The target is an MmcQ-like protein, with the sequence: MTLTILNDYCLSFKGALKEYPFDDTTAVYKVGNKIFALIDEERNPPRINLKCDPYYARELRELYENVTAGYHMNKKHWNTIICDRNLEDALILGWIDDSYELVYKGLSQKMKAFISNS

The starting binder is a nanobody (VHH), numbered sequentially along its chain: EVQLVESGGGVVQPGGSLRLSCAASGFTISDRQLSWVRQAPGKGPEWVSAIVSKLDSTYYADSVKGRFTISRDNSKNTLYLQMNSLRPEDTALYYCAKEHLGLSFFFRKISSQGTLVTVSS

The two are predicted to dock like this:
Amino acid sequence: MTLTILNDYCLSFKGALKEYPFDDTTAVYKVGNKIFALIDEERNPPRINLKCDPYYARELRELYENVTAGYHMNKKHWNTIICDRNLEDALILGWIDDSYELVYKGLSQKMKAFISNS
Amino acid sequence: EVQLVESGGGVVQPGGSLRLSCAASGFTISDRQLSWVRQAPGKGPEWVSAIVSKLDSTYYADSVKGRFTISRDNSKNTLYLQMNSLRPEDTALYYCAKEHLGLSFFFRKISSQGTLVTVSS
Repeated sequence: MTLTILNDYCLSFKGALKEYPFDDTTAVYKVGNKIFALIDEERNPPRINLKCDPYYARELRELYENVTAGYHMNKKHWNTIICDRNLEDALILGWIDDSYELVYKGLSQKMKAFISNS
Repeated sequence: EVQLVESGGGVVQPGGSLRLSCAASGFTISDRQLSWVRQAPGKGPEWVSAIVSKLDSTYYADSVKGRFTISRDNSKNTLYLQMNSLRPEDTALYYCAKEHLGLSFFFRKISSQGTLVTVSS
């Protein structure tokens, strides 16, 4: 998994925007002004923070060494994924899908309508 | 109202072929990653294949590479798995999935019946 693929995939979602609100190297990806992904661009291998249902967040940490509690994020709802060669790219991309959908579902109907019509 | 309905399973001899279908309703299949997962008797779930429409790319577990092909037909909102050169080890209940769950939680989240593939001589 490369930083370029992670960045491009996060930005492929409808209404996704990239910002650097904290520093020059921490990319934050938002939909409807809510964070769905955060990447520390200085890490090799890449690390991505993703929102996850608390039940599944704990299960993923038990199944995958690459998955840990969210760094500097709410540990119930966020995982940190170390995107090295030991973890299939399809799993990481699918977890990005899940994070985006989880955040999007929590947006107001007004915001959802705005994003859909953009 | 999201539904995934698998079909196309059956009994086939080793070396044979089957094509599985997954009819989706309640969402558009091109909007997110979709995958096939299987569960053999007495084993935990195993991820098989995924299609990532946004990257126009396909992914396979090592155990099925070169033998299975994932595809989709957006006009029918249907996912497919073409399975060739089938082996007895491919005997399993096959499911399509919209969510990328930890494998031990697969049973708690999957509401479909799946489609059974039996490979025996």

All structures and effects on binding described here come from computational prediction, not from laboratory measurement.

In round 1, the Y59R+E99N variant is predicted to be a weaker binder than the starting design. Binder Y59 originally rests against target A90 and L93, while binder E99 only grazes target D98. The variant cannot be placed reliably on the target, so its contacts are unknown. A charged arginine plausibly suits that nonpolar patch less than an aromatic ring does. The starting sequence remains the working design.

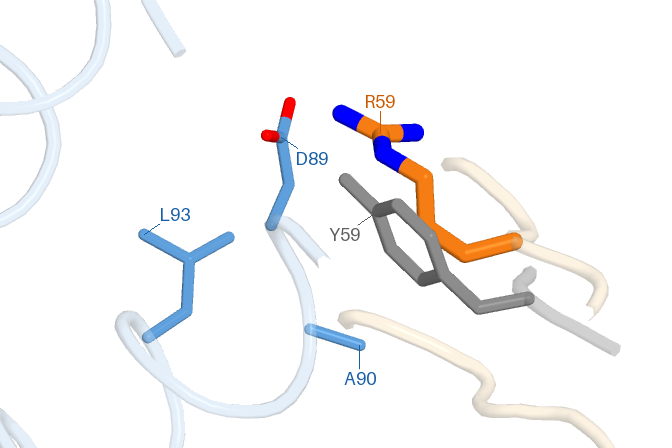
Y59R beside target D89, A90 and L93, with the old side chain in gray, the new one in orange and target residues in blue. These views use one predicted model apiece and draw its polar contacts as dashes; the description keeps to bonds found in a majority of the models.

In round 2, modeling suggests that the binder gains affinity upon L101I+G102P. Binder I101 lies against target Y56, as the leucine did. Binder G102 only brushed target E59, L60 and L63, whereas P102 sits against Y56, E59 and L60. Proline adds nonpolar surface and restricts the backbone, which may help the loop settle on this helix, although its effect cannot be separated from that of L101I. Binder K54 also gains a hydrogen bond to the backbone of target S12. Both substitutions enter the working design.

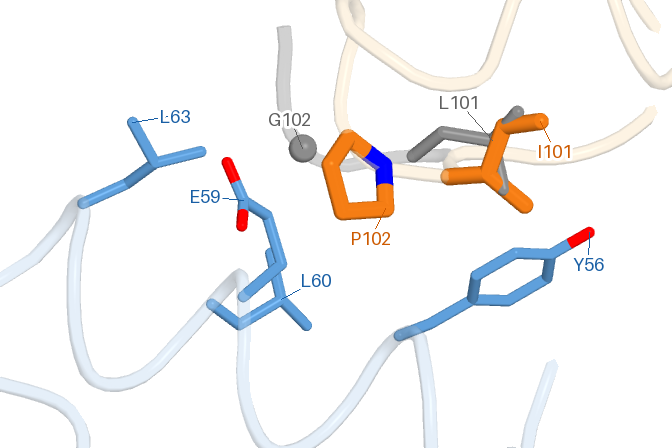
G102P and L101I with target Y56, E59, L60 and L63.

Round 3 tests R32Y+F105N, which the prediction classes as roughly affinity-neutral. Binder Y32 stays against target D97 but trades the arginine's salt bridges with D98 and E101 for a hydrogen bond to E101. Binder N105 keeps contact with target Y56, leaves Y55 and hydrogen-bonds to E59. The new polar contacts may offset those lost. Neither substitution is kept.

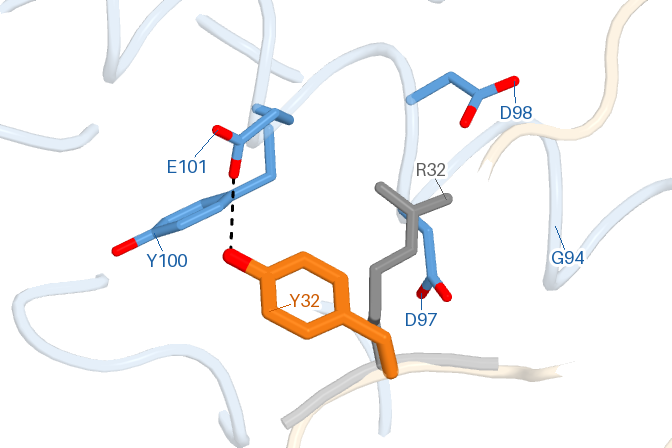
R32Y with target G94, D97, D98, Y100 and E101.

The L55V+Y59M variant of round 4, set against the working design, is predicted to be a far weaker binder. Beforehand, binder L55 contacts target Y9 and L93, and binder Y59 covers target D89 and A90. No dependable pose emerges for the variant. Shortening one side chain and removing the other's ring may leave this surface poorly covered. The pair is discarded.

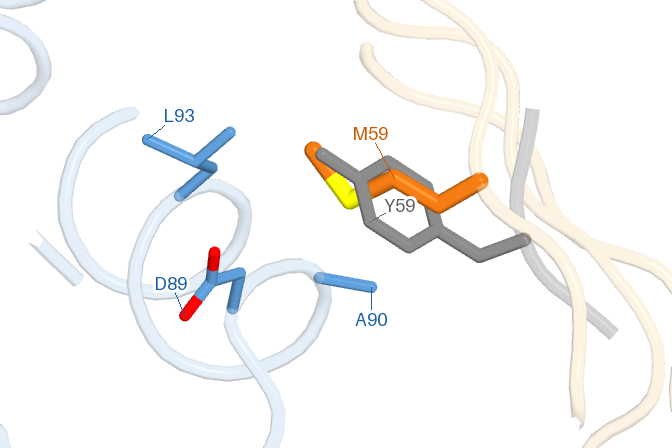
Y59M with target D89, A90 and L93.

In round 5, Q33L+S104Y+F105V raises the modeled affinity. Binder L33 gives up the glutamine's hydrogen bond to the backbone of target A90, but nestles against L93, G94 and D97 and keeps its own backbone bond to D97. Lacking a side chain, target G94 probably leaves room for a nonpolar group. Binder Y104 retains a hydrogen bond to target E59 and adds packing against E59 and L63, while binder V105 touches target Y55 and Y56 but not E59. Elsewhere, binder R32 gains a salt bridge with target D97 and binder W47 meets target A90, though binder K98 loses its bridge to target E101. All three substitutions are carried forward, with their separate contributions unresolved.

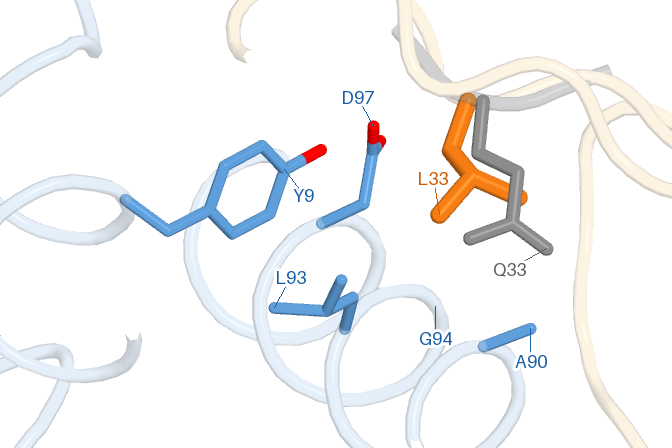
Q33L with target Y9, A90, L93, G94 and D97.

The round 6 mutant, L33F+P102S, is computed to be strongly affinity-reducing. It alters both the leucine facing target L93, G94 and D97 and the proline facing target E59, L60 and L63, and its placement is uncertain. A rigid ring may fit poorly over G94, and serine lacks proline's nonpolar surface and backbone restraint. The working design is unchanged.

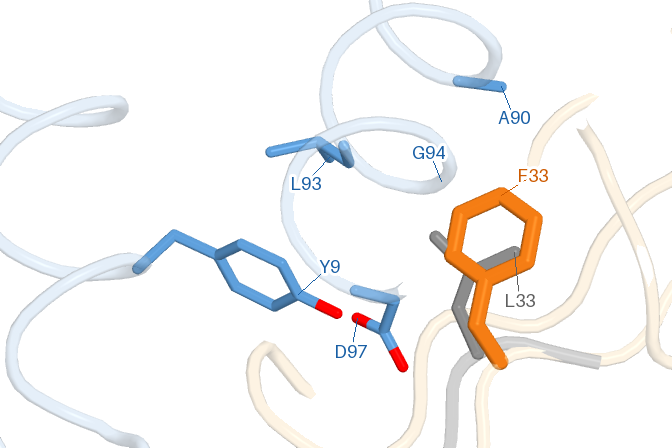
L33F with target Y9, A90, L93, G94 and D97.

In round 7, the Y59F+I101V variant is expected to bind more weakly than the working design. Binder F59 still covers target D89, A90 and L93, and binder V101 still meets target Y56, so these contacts do not explain the decline. Elsewhere, binder L33 parts from target D97 and binder W47 from target A90. Neither substitution is retained.

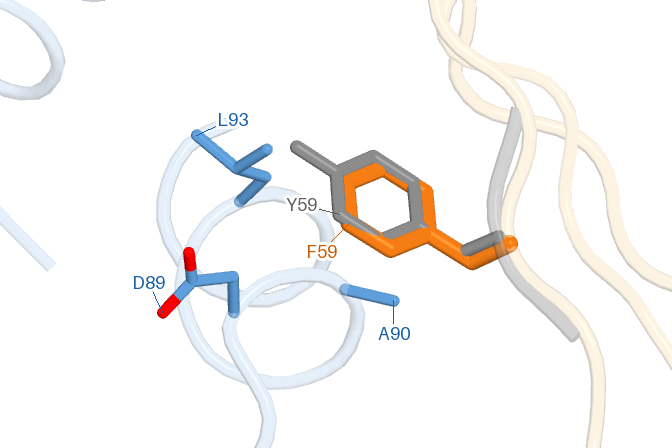
Y59F with target D89, A90 and L93.

In round 8, modeling suggests that L33M+V105F increases affinity. Binder M33 keeps the leucine's contacts with target L93, G94 and D97 and also reaches A90, perhaps because an unbranched, flexible chain follows the helix surface more closely. The restored binder F105 lies against target Y56 and E59, where valine met Y55 and Y56. Binder H100 and P102 add packing against target D98 and Y56, respectively, while binder Y104 loses its hydrogen bond to target E59. Both substitutions join the working design.

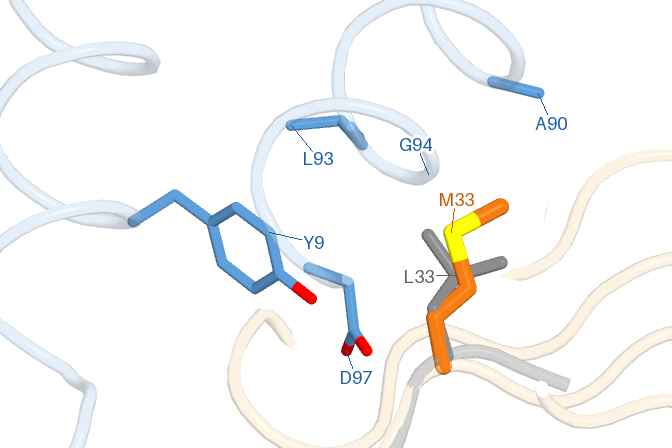
L33M with target Y9, A90, L93, G94 and D97.

Round 9 introduces M33E+P102Y, classed by the prediction as strongly affinity-reducing. Binder E33 hydrogen-bonds to the backbone of target G94, but loses most of the methionine's packing and brings a negative charge close to D97. Binder Y102 meets target Y64 and L91 in place of Y56, E59, L60 and L63. Charge repulsion and an oversized ring may both contribute. The pair is dropped.

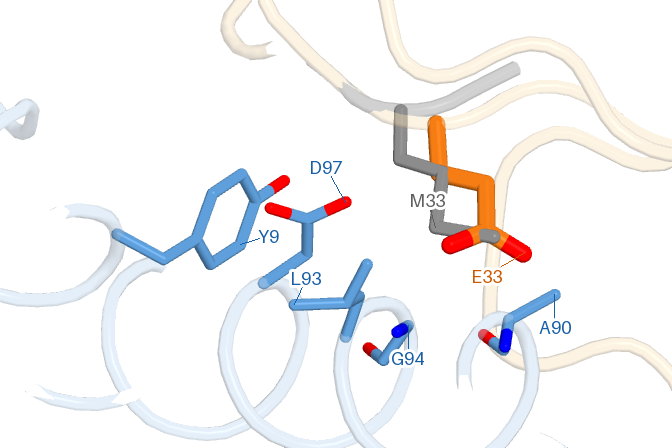
M33E with target Y9, A90, L93, G94 and D97.

Set against the working design, the R32K+E99D variant of round 10 is a far weaker binder in the model. Binder K32 keeps salt bridges with target D97 and E101, but lacks the arginine's packing and its bridge to D98. Binder D99 puts its carboxylate near target D98 and E101, where E99 made only glancing contact with D98. This acidic patch probably receives less charge compensation and more repulsion. Neither change is adopted.

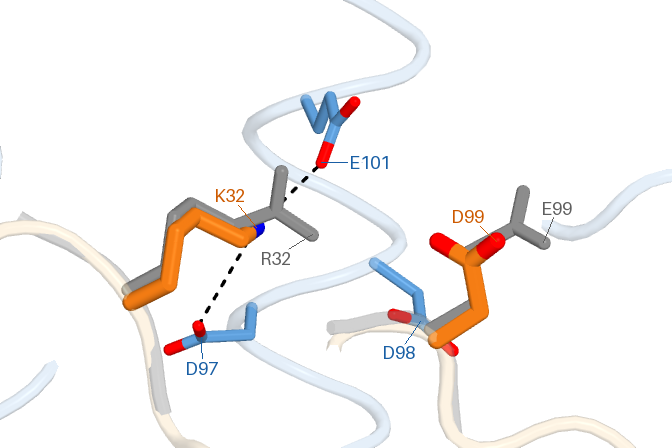
R32K and E99D with target D97, D98 and E101.

Upon Y59K+F105V in round 11, the binder is predicted to lose much of its affinity. Binder K59 scarcely reaches target A90, whereas the tyrosine covered A90 and L93, and binder M33 and W47 also lose contacts along that helix. Binder V105 touches target Y55, Y56 and E59. Since this valine was part of the favorable round 5 variant, the lysine is the likelier cause. The working design stands.

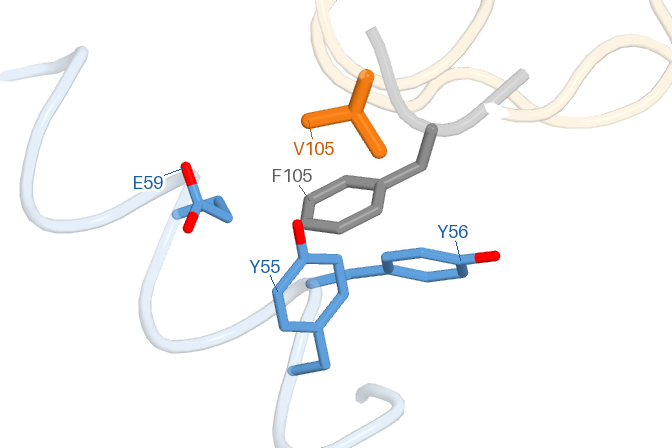
F105V with target Y55, Y56 and E59.

For Y59K+E99I+I101V in round 12, the computed classification is strongly affinity-reducing. The replaced binder residues faced target A90 and L93, D98, and Y56, respectively, and the variant has no trustworthy pose. Loss of the ring at binder position 59 is again a plausible factor, but the three effects cannot be separated. None is carried forward.

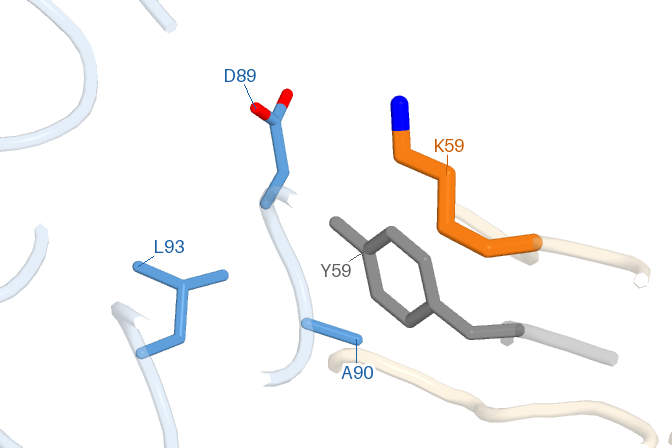
Y59K with target D89, A90 and L93.

In round 13, the E99D+P102G variant is predicted to bind far more weakly than the working design. Binder D99 again sits near the like charge of target D98. Binder G102 makes no lasting contact, leaving the proline's site on target Y56, E59, L60 and L63. The result is consistent with a role for proline in round 2, though repulsion may also matter here. Both substitutions are set aside.

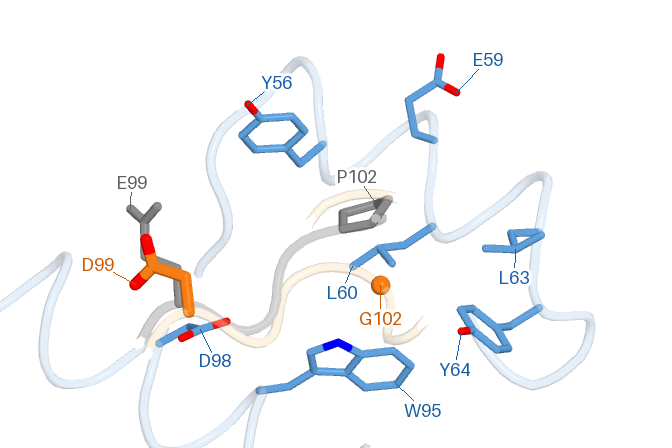
P102G and E99D with target Y56, E59, L60, L63 and D98.

Modeling of round 14 suggests that E99K+F105Y sharply lowers affinity. Binder E99 previously skimmed target D98, and binder F105 leaned on target Y56 and E59. A lysine near an acidic patch might seem helpful, and tyrosine adds only a hydroxyl, but the variant cannot be positioned with confidence, so contacts offer no explanation. The pair is not kept.

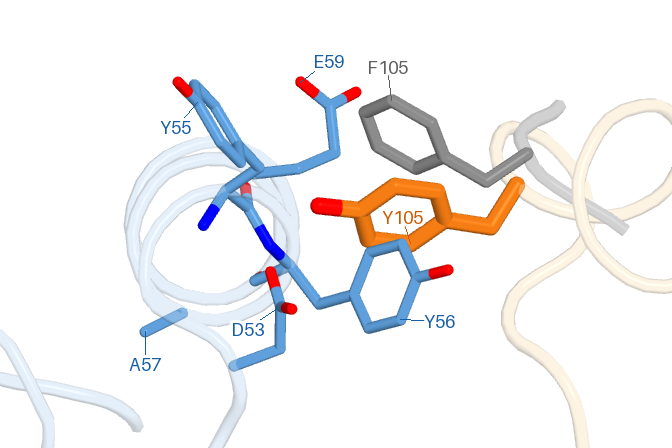
F105Y, with the variant laid onto the earlier design's pose, near target Y55, Y56 and E59.

The round 15 mutant, L55M+P102W, is predicted to be strongly affinity-reducing. Binder M55 keeps target Y9 but exchanges L93 for D8. Binder W102 finds no steady partner, and binder H100 loses its backbone hydrogen bond to target W95. Tryptophan may be too large for the proline's site and so disturb the neighboring loop. The working design stays as it is.

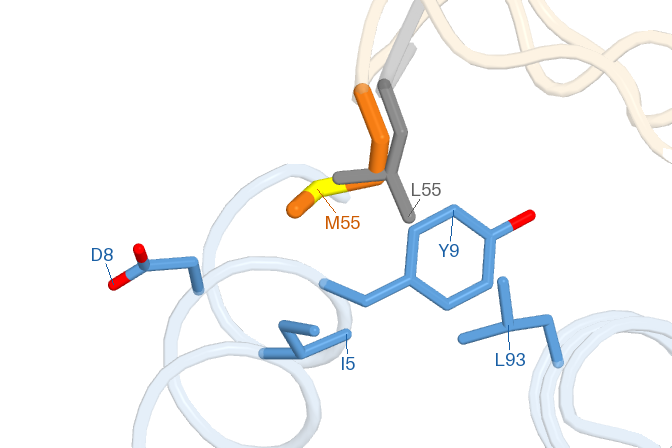
L55M with target I5, D8, Y9 and L93.

In round 16, the M33H+I101V variant is computed to be a far weaker binder than the working design. It replaces the methionine spanning target A90, L93, G94 and D97 and trims the isoleucine on target Y56, and no reliable pose results. As with phenylalanine, a ring at binder position 33 may fit poorly, although I101V also appears in other unfavorable variants. Neither substitution is retained.

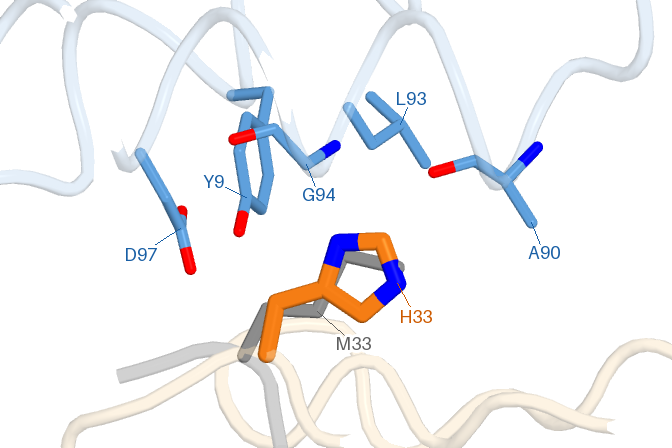
M33H with target Y9, A90, L93, G94 and D97.

Upon V52A+P102T in round 17, the modeled affinity falls steeply. Binder A52 still touches target Y9, but the pose shifts, and binder T102 meets target Y64 instead of the proline's partners. Binder S53 gains hydrogen bonds to target Y9 and D97, while binder R32 loses its salt bridge with D97 and binder M33 its packing there. The new bonds apparently do not compensate, and the pair is discarded.

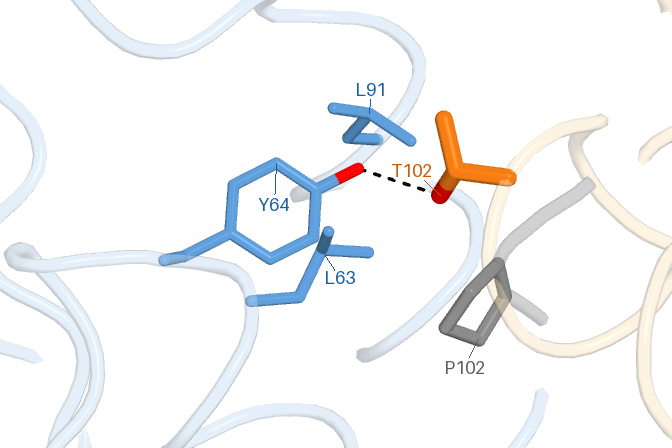
P102T, with the old binder laid onto the new pose, near target L63, Y64 and L91.

Round 18 tests V52W+H100K, whose predicted class is strongly affinity-reducing. In the working design, binder V52 abuts target Y9, and binder H100 rests on target G94 and D98 with backbone hydrogen bonds to W95 and D98. The variant's pose is uncertain. Tryptophan may crowd Y9, and lysine may not reproduce the histidine's packing. Neither substitution is adopted.

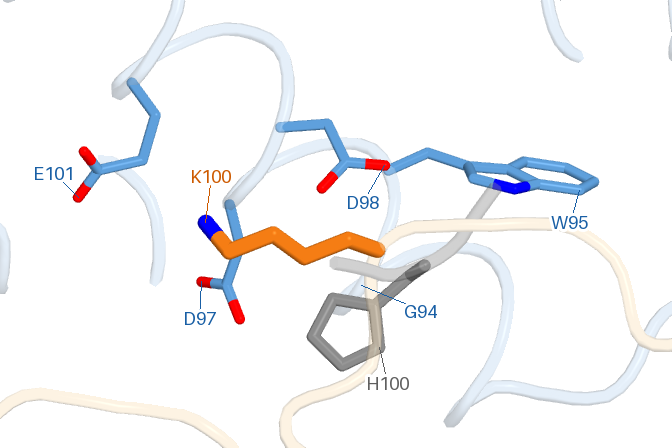
H100K with target G94, W95, D97, D98 and E101.

The best design overall is that of round 8, which differs from the start by Q33M+L101I+G102P+S104Y. It has a confidently modeled interface and is predicted to bind far better than the starting design.

Its sequence is: EVQLVESGGGVVQPGGSLRLSCAASGFTISDRMLSWVRQAPGKGPEWVSAIVSKLDSTYYADSVKGRFTISRDNSKNTLYLQMNSLRPEDTALYYCAKEHIPLYFFFRKISSQGTLVTVSS

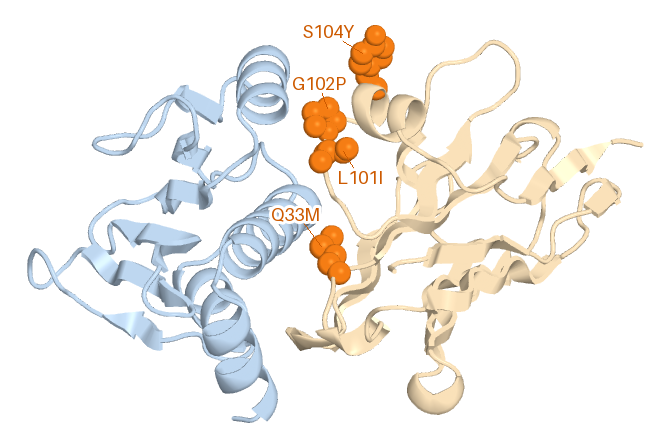
The whole final complex, with the target in pale blue, the binder in pale orange and side chains that differ from the start as orange spheres.

The predictions favor a binder that lays nonpolar side chains across this target's helices and meets its acidic patch with a positive charge, though each preference is inferred from combined substitutions. Binder position 33 does best with a flexible, nonaromatic hydrophobic chain, here methionine, over target A90, L93, G94 and D97. Binder position 102 favors proline against target Y56, E59, L60 and L63, supported by binder I101 and F105, with position 105 the more tolerant. Binder Y59 covers target A90 and L93, while the aliphatic binder V52 and L55 meet target Y9. Binder R32 pairs with target D97, D98 and E101, although tyrosine is tolerated in one combination, and binder H100 supplies backbone hydrogen bonds to target W95 and D98.

The predictions argue against rings or an acid at binder position 33, against replacing P102 with either small or bulky residues, and against exchanging Y59, especially for a nonaromatic side chain. They also favor keeping binder E99 despite its slight contact, and in particular avoiding aspartate there, which brings a like charge close to target D98.